Biochemist: A tryptophan sits on one of this target's helices, beside a stretch of leucines. What does a binder need to cover a site like that? The target is an HTH arsR-type domain-containing protein from Deinococcus, and the binder is an 89-residue minibinder.

The target sequence is: MDFDLAAEVFKALGDPHRLKALHFLATATPDCCQGPDGVCACDLITHLELAQPTVSHHMRVLTQAHLVTATKRGRWTHYTLSTSGLQHVQQLLGAWQTQGTSLPSCSTQPPAVPQPRSPAQGALP

The starting binder is: GMSAEEEAEENARLDAQSLAEDRQSRRMIAEMNRFKTNFEADLAAAIAAGESQDGIDMVRMHLDVTIFLIDLEYAFIEQRRRAREARSQ

Computed backbone of the complex, before any changes:
Amino acid sequence: MDFDLAAEVFKALGDPHRLKALHFLATATPDCCQGPDGVCACDLITHLELAQPTVSHHMRVLTQAHLVTATKRGRWTHYTLSTSGLQHVQQLLGAWQTQGTSLPSCSTQPPAVPQPRSPAQGALP
Amino acid sequence: GMSAEEEAEENARLDAQSLAEDRQSRRMIAEMNRFKTNFEADLAAAIAAGESQDGIDMVRMHLDVTIFLIDLEYAFIEQRRRAREARSQ
């Protein structure tokens, strides 16, 4: 696990305005305010009811955490959710679950590999 | 542009892909519901054990992010449903 990247991801998700922005990107319709490059920053400003520099800051944080892709289209930046970024968050949550049931040893020698002796330890299909 | 037959075939392909993405989203929701249950148990245990506030806050953050991702997947499923309805009209 890349702990530096994981920390950036969870830090980016730890703000209610950024969660609202992600939710808006997920619910915006392709017919209205979403072209092929996503949602315009102007619509985010209106939806979030925040000043443009504040929205720009939040969206930069999300982009740097790889949760959003930004594309310039004329004067305005457009945003799409990163499908791979959201899948990465799910994988990070899964790794935490696995780590909680199978504790790592200290840094000396690899531990005995946990064998399937606990119910539901692996992911079921 | 596209002929009516070519457009109908393209719409059928888009619908099939959309439904496949719905199935993937539902698998992710099922997995994240398991995470949610586990994090709920972890949070309760941490509180009962009197663990540090930082430790409790970390578990709470993971639980909140898990709940948010579940809601987001449901929003994706609804958006794809609306898009399929629009193509069929």
């Amino acid at each position: 696990m890349d702990f530096d990247l994981a920390a950036e991801v969870f830090k980016a998700l730890g703000d209610p305005h950024r969660l609202k922005a992600l939710h808006f990107l997920a619910t915006a319709t392709p017919d209205c305010c979403q072209g092929p490059d996503g949602v315009c920053a102007c619509d985010l400003i209106t939806h979030l009811e925040l000043a443009q520099p504040t929205v720009s800051h939040h969206m930069r944080v999300l982009t740097q955490a790889h949760l959003v892709t930004a594309t310039k289209r004329g004067r305005w930046t457009h945003y799409t959710l990163s499908t791979s970024g959201l899948q990465h968050v799910q994988q990070l949550l899964g790794a935490w679950q696995t780590q909680g049931t199978s504790l790592p040893s200290c840094s000396t020698q690899p531990p005995a590999v946990p064998q399937p002796r606990s119910p539901a330890q692996g992911a079921l299909p | 542009g596209m002929s009516a037959e070519e457009e109908a075939e393209e719409n059928a392909r888009l619908d099939a892909q959309s439904l496949a993405e719905d199935r993937q989203s539902r698998r992710m929701i099922a997995e994240m519901n398991r995470f949610k249950t586990n994090f709920e148990a972890d949070l309760a245990a941490a509180i009962a054990a009197g663990e540090s506030q930082d430790g409790i806050d970390m578990v709470r953050m993971h639980l909140d992010v898990t709940i948010f991702l579940i809601d987001l997947e449901y929003a994706f499923i609804e958006q794809r449903r609306r898009a399929r309805e629009a193509r069929s009209q």

Structural biologist: That tryptophan is W96. The binder's first helix lies against target Q90 through Q97, while its second runs from W96 past target F10, L19 and A26. All the structures and binding effects here are computed predictions, not laboratory measurements.

Biochemist: Each round builds on the running best, initially the starting binder. Does Q79M give it better predicted affinity?

Structural biologist: No, poorer. Binder Q79, on the second helix, only grazes target A26, T29 and P30, and with methionine the binder has no reliable placement. Losing a polar group beside that loop may matter, but such light contacts explain little.

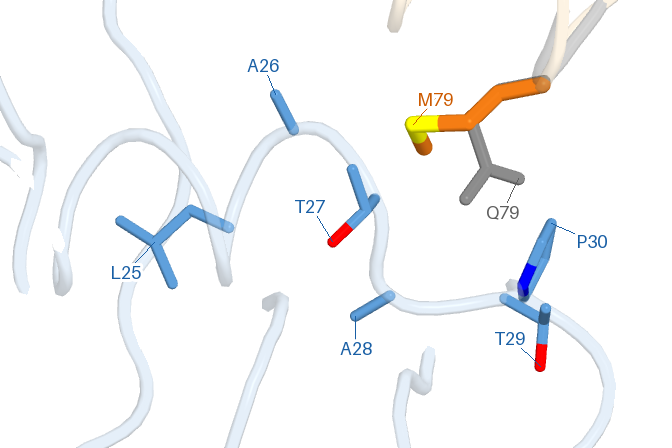
Q79M overlaid on the earlier pose near target A26, T29 and P30, with the old side chain gray, the new one orange and target residues blue. The close-ups each come from a single predicted structure, whose polar contacts are dashed; some don't hold up in repeat predictions, and the text doesn't count them.

Biochemist: True or false: with M32Y, the binder is no longer expected to bind as well as the running best.

Structural biologist: True, it's expected to bind less well. Binder M32, on the first helix, rests against target Q90, and the tyrosine variant has no convincing fit. A rigid aromatic ring may be too bulky there.

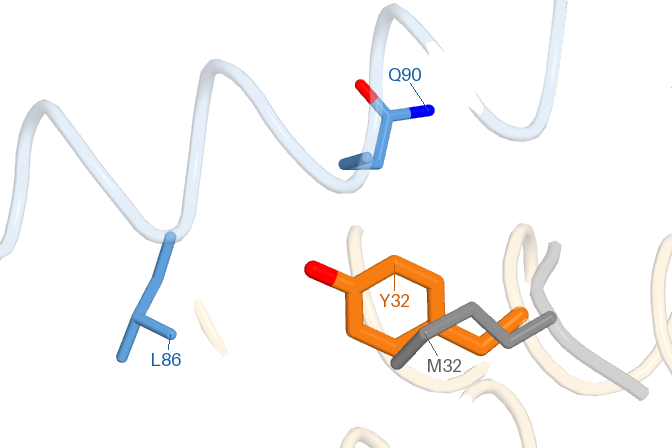
M32Y beside target L86 and Q90.

Biochemist: How's predicted binding affected by V65A?

Structural biologist: Negatively. Binder V65 reaches from the second helix to target F10 and L13, and with alanine the complex becomes uncertain. Presumably a lone methyl group leaves that hydrophobic patch underfilled.

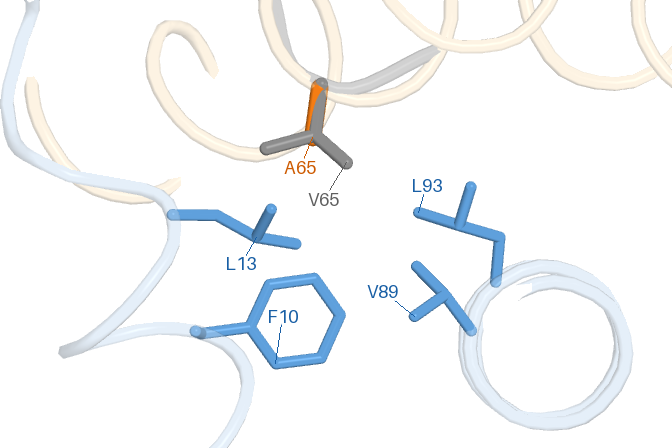
V65A overlaid on the earlier pose, with target F10, L13, V89 and L93.

Biochemist: Does F39H/L69I improve modelled affinity over the running best?

Structural biologist: No, it's modelled as poorer. Binder F39 on the first helix meets target L93, W96 and Q97, while L69 on the second meets target V89. The variant can't be placed reliably. Histidine is more polar and isoleucine branches closer to the backbone, so either could disturb the packing.

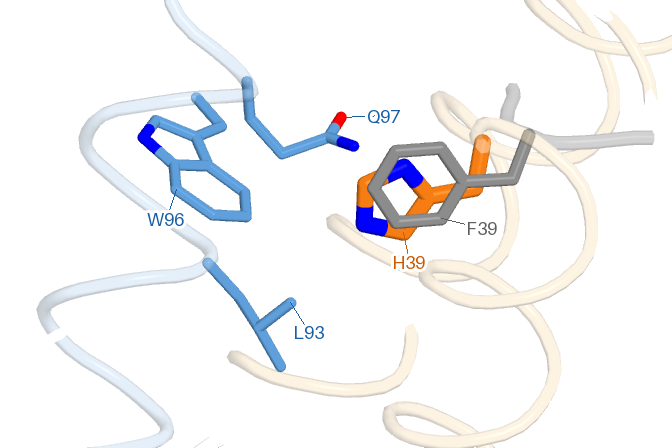
F39H with target L93, W96 and Q97.

Biochemist: True or false: F35V leaves predicted binding weaker than the running best's.

Structural biologist: True, the prediction is weaker. Binder F35, on the first helix, lies across target L93, G94 and Q97, with a backbone hydrogen bond to Q97. Valine yields no dependable arrangement. Glycine leaves an open patch on a helix, which a ring can probably cover better than a short side chain.

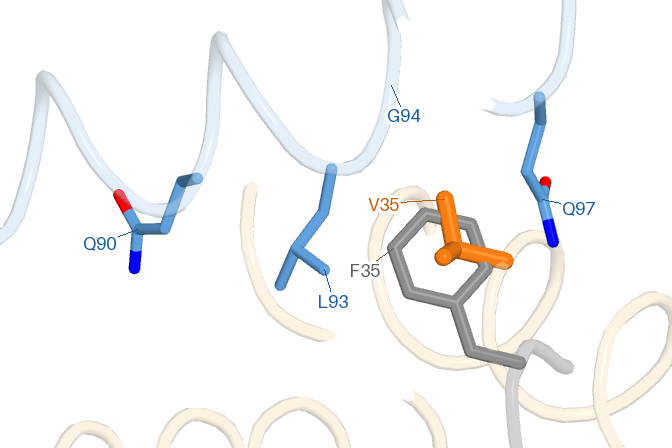
F35V with target Q90, L93, G94 and Q97.

Biochemist: What does F39L/M58H do to computed binding?

Structural biologist: It lowers it. Binder F39 gives up the ring that meets target L93, W96 and Q97, and M58, which just brushes W96 from the second helix, becomes more polar. The new contacts are uncertain, and I can't separate the two substitutions.

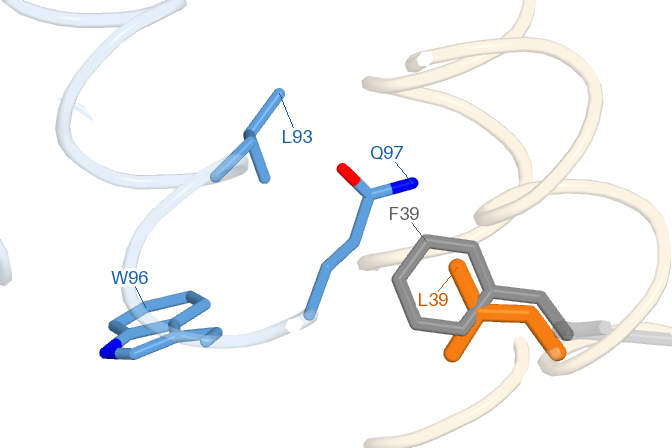
F39L beside target L93, W96 and Q97.

Biochemist: Does M28N give better predicted affinity than the running best has?

Structural biologist: Yes, far better, and it becomes the running best. Asparagine sits against target Q90 from the first helix, as methionine does, but now nearby binder E31 also hydrogen-bonds to Q90. My inference is that a shorter, polar neighbour lets the glutamine's amide settle against the glutamate.

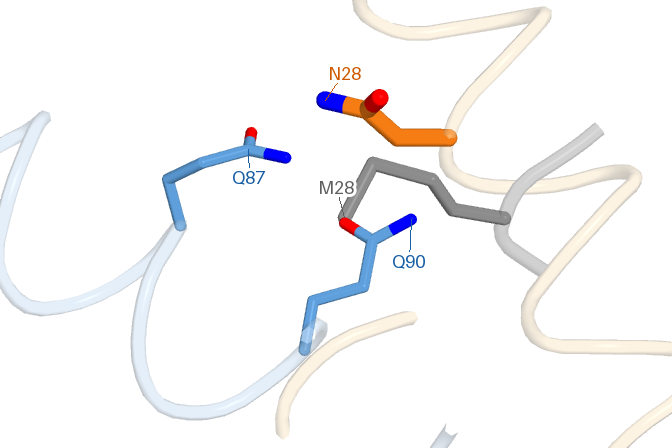
M28N near target Q87 and Q90.

Biochemist: So N28 carries forward. True or false: adding M32T/F68V weakens modelled binding.

Structural biologist: True, and by a lot. Binder M32 contacts target Q90, and F68 on the second helix covers target L19 and L22. With both shortened, no clear binding mode emerges. Threonine and valine have less reach and suit helices less well, so either might be responsible.

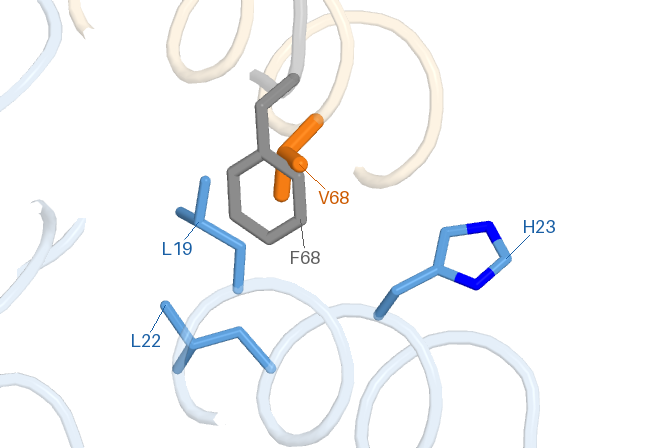
F68V facing target L19, L22 and H23.

Biochemist: How's expected binding affected by N28L/Q79F?

Structural biologist: Very negatively. In the running best, binder N28 touches target Q90, and binder Q79 hydrogen-bonds to the backbone of target A28. The variant's position is unresolved. Both substitutions replace an amide with a hydrocarbon beside a polar partner, which plausibly hurts, though their shares are unknown.

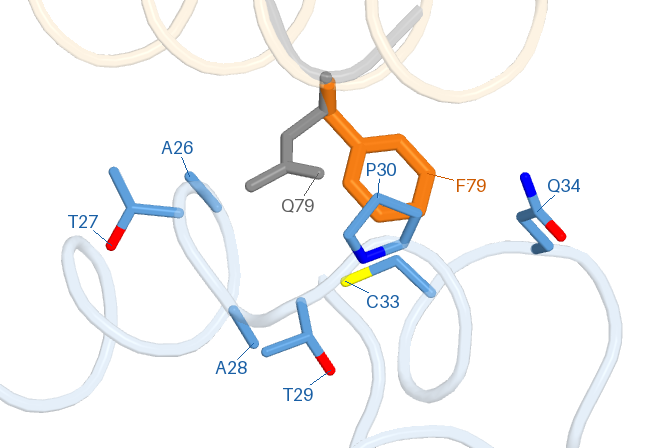
Q79F overlaid on the earlier pose, near target A26, A28, T29 and P30.

Biochemist: Does F68W raise computed affinity above the running best's?

Structural biologist: No, it comes out far poorer. The tryptophan keeps target L19 and L22 and reaches L13 too, but the binder shifts. Its V65 loses target F10, and its A75 loses target A26. The larger ring seems to gain local contact at the expense of packing along the helix.

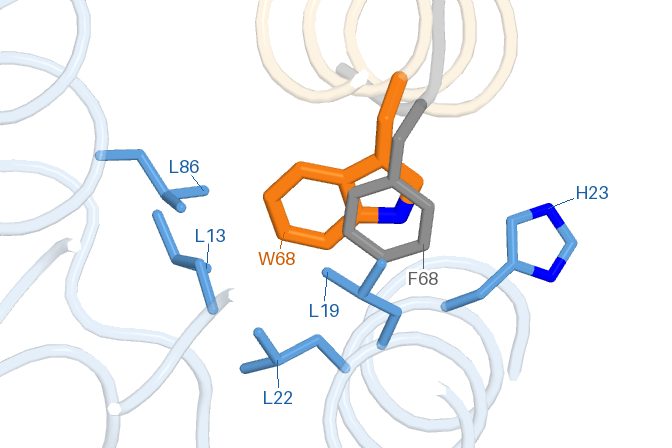
F68W among target L13, L19, L22 and H23.

Biochemist: True or false: with D42M, predicted binding falls short of the running best.

Structural biologist: False; it's predicted to bind about as well, and the running best stays. Neither aspartate nor methionine at this first-helix position keeps a consistent contact with the target, which may be why removing the charge matters so little.

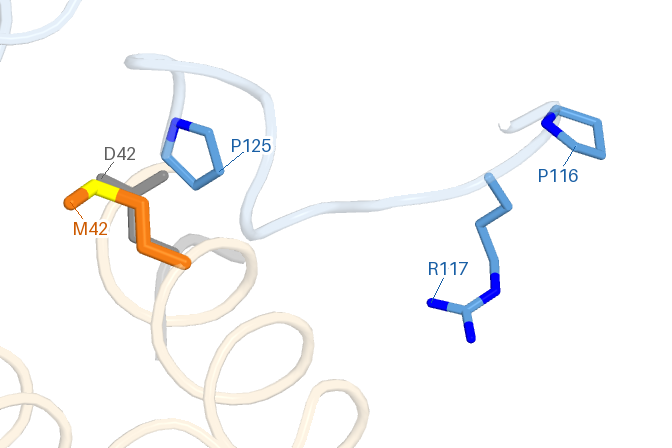
D42M with target P116, R117 and P125.

Biochemist: How does modelled binding respond to F35A?

Structural biologist: It drops sharply. Alanine removes the binder's ring from target L93, G94 and Q97, leaving no trustworthy placement. Together with the valine round, that suggests hydrophobicity alone isn't enough here and the side chain needs breadth.

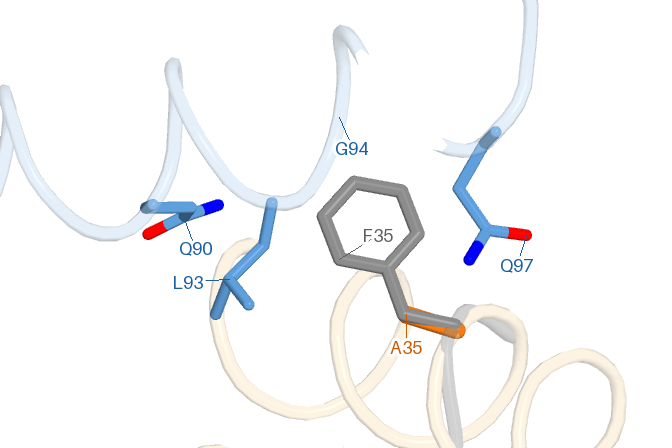
F35A overlaid on the earlier pose, with target L93, G94 and Q97.

Biochemist: Does D42S/F68P give better expected affinity than the running best?

Structural biologist: No, far poorer, with no well-defined complex. Binder D42 has no lasting target contact to lose, whereas F68 covers target L19 and L22. I suspect proline, which removes that ring and tends to break helices, but this round doesn't isolate it.

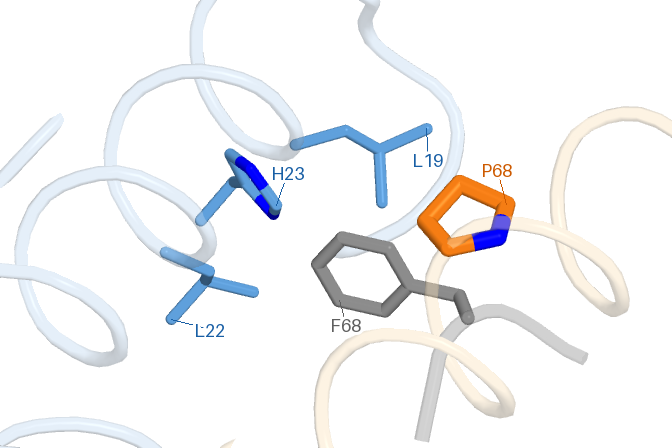
F68P opposite target L19, L22 and H23.

Biochemist: True or false: F39K/T66M is predicted to bind less well than the running best.

Structural biologist: True, much less well. Lysine puts a charge where binder F39 meets target L93, W96 and Q97. Methionine lengthens binder T66, which only skims target L93 from the second helix. Either could spoil the fit, and the variant's contacts can't be assigned.

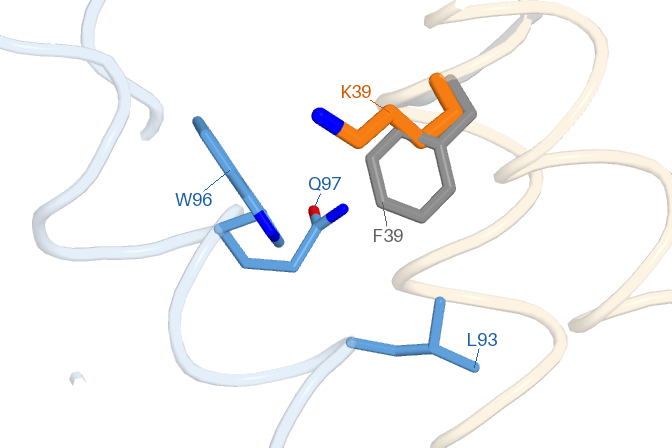
F39K overlaid on the earlier pose, beside target L93, W96 and Q97.

Biochemist: How's computed binding affected by D42M/V59I?

Structural biologist: It isn't, really, so neither is kept. Unlike the aspartate, binder M42 touches target W96 here, while position 59 on the second helix makes no regular contact as valine or isoleucine. An extra contact evidently needn't bring a predicted gain.

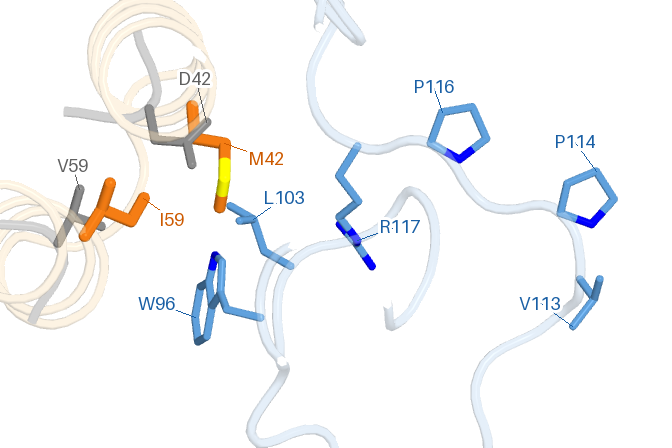
D42M/V59I with target W96, L103, P116 and R117.

Biochemist: Does T66L improve on the running best's predicted affinity?

Structural biologist: No, it's far poorer. Binder T66 makes only glancing contact with target L93, yet leucine leaves the docking uncertain. There may be no room for a longer side chain, which would also fit the round containing T66M, but the contacts don't establish that.

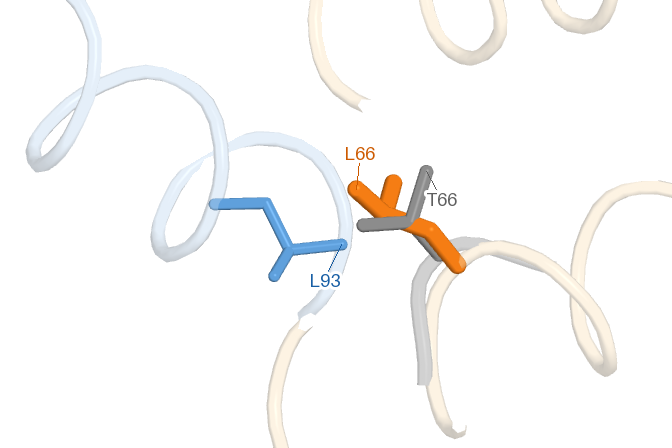
T66L overlaid on the earlier pose, next to target L93.

Biochemist: True or false: with M32L/D42M, modelled binding is weaker than the running best's.

Structural biologist: False; it's modelled to bind better, and both substitutions join N28 in the running best. Binder L32 keeps methionine's contact with target Q90, while position 42 still has no stable partner. The binder shifts, bringing its L69 against Q90, and its N28 trades packing for a backbone hydrogen bond to that residue. Since D42M alone changes little, leucine's compact shape is the likelier cause, though the two could act together.

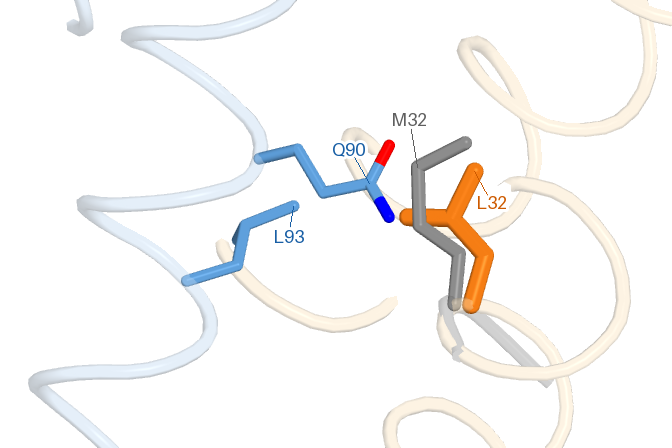
M32L beside target Q90 and L93.

Biochemist: How's predicted binding affected by F76L?

Structural biologist: Positively, so this becomes the running best. Binder F76, on the second helix, contacts target A26, L81 and L86. Leucine keeps A26 and L81 but lets go of L86, and the binder moves. Its Q79 gains hydrogen bonds to the backbone of target L25 and A26, and its F35 regains the backbone hydrogen bond to target Q97. The smaller side chain may let the helix seat more comfortably.

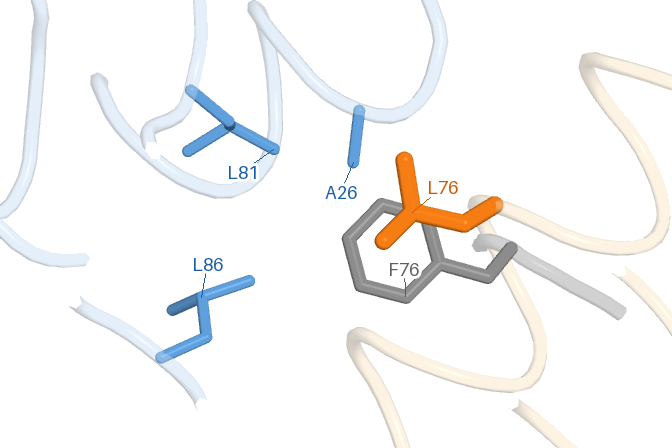
F76L with target A26, L81 and L86.

Biochemist: Which design comes out best overall?

Structural biologist: The one carrying M28N/M32L/D42M/F76L. It's predicted to bind far better than the start, with a confidently modelled interface.

Its sequence is: GMSAEEEAEENARLDAQSLAEDRQSRRNIAELNRFKTNFEAMLAAAIAAGESQDGIDMVRMHLDVTIFLIDLEYALIEQRRRAREARSQ

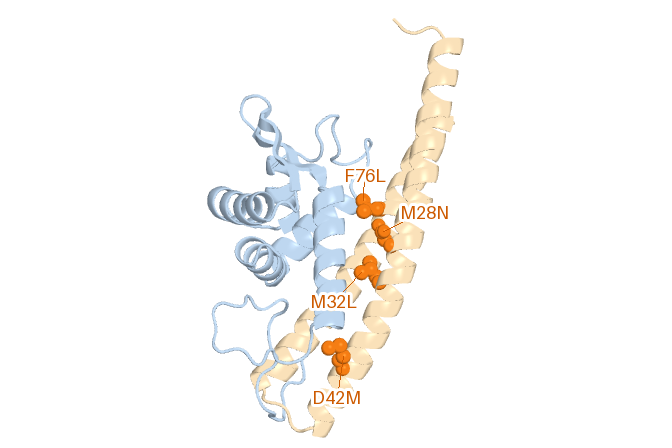
The whole final complex, with the target pale blue, the binder pale orange and the M28N/M32L/D42M/F76L side chains as orange spheres.

Biochemist: What does this target want from a binder, then?

Structural biologist: The predictions favor a closely fitted hydrophobic centre with polar partners at its edges. On the binder's first helix, that means phenylalanine at 35 over target L93 and G94, and probably at 39 against W96, though 39 only changes alongside other positions. Around target Q90, they favor a small polar N28, a hydrogen-bonding E31 and a compact L32. Binder N38 supplies a hydrogen bond to target Q97.

On the second helix, they favor V65 against target F10 and L13, F68 over target L19 and L22, and leucine rather than phenylalanine at 76, with Q79 free to hydrogen-bond to the target's backbone. Binder H62, L69 and L72 complete that face, although no round isolates their roles. Binder M42 and V59 touch target W96 in the final complex, but those positions appear more tolerant.

The predictions argue against shrinking binder 35 or 65, putting tyrosine at 32, leucine at 66 or tryptophan at 68, and making 79 hydrophobic. Charge at 39 and proline at 68 also look unfavorable, on evidence from paired substitutions only. Overall, they favor side chains sized so that the rest of both helices can stay against the target.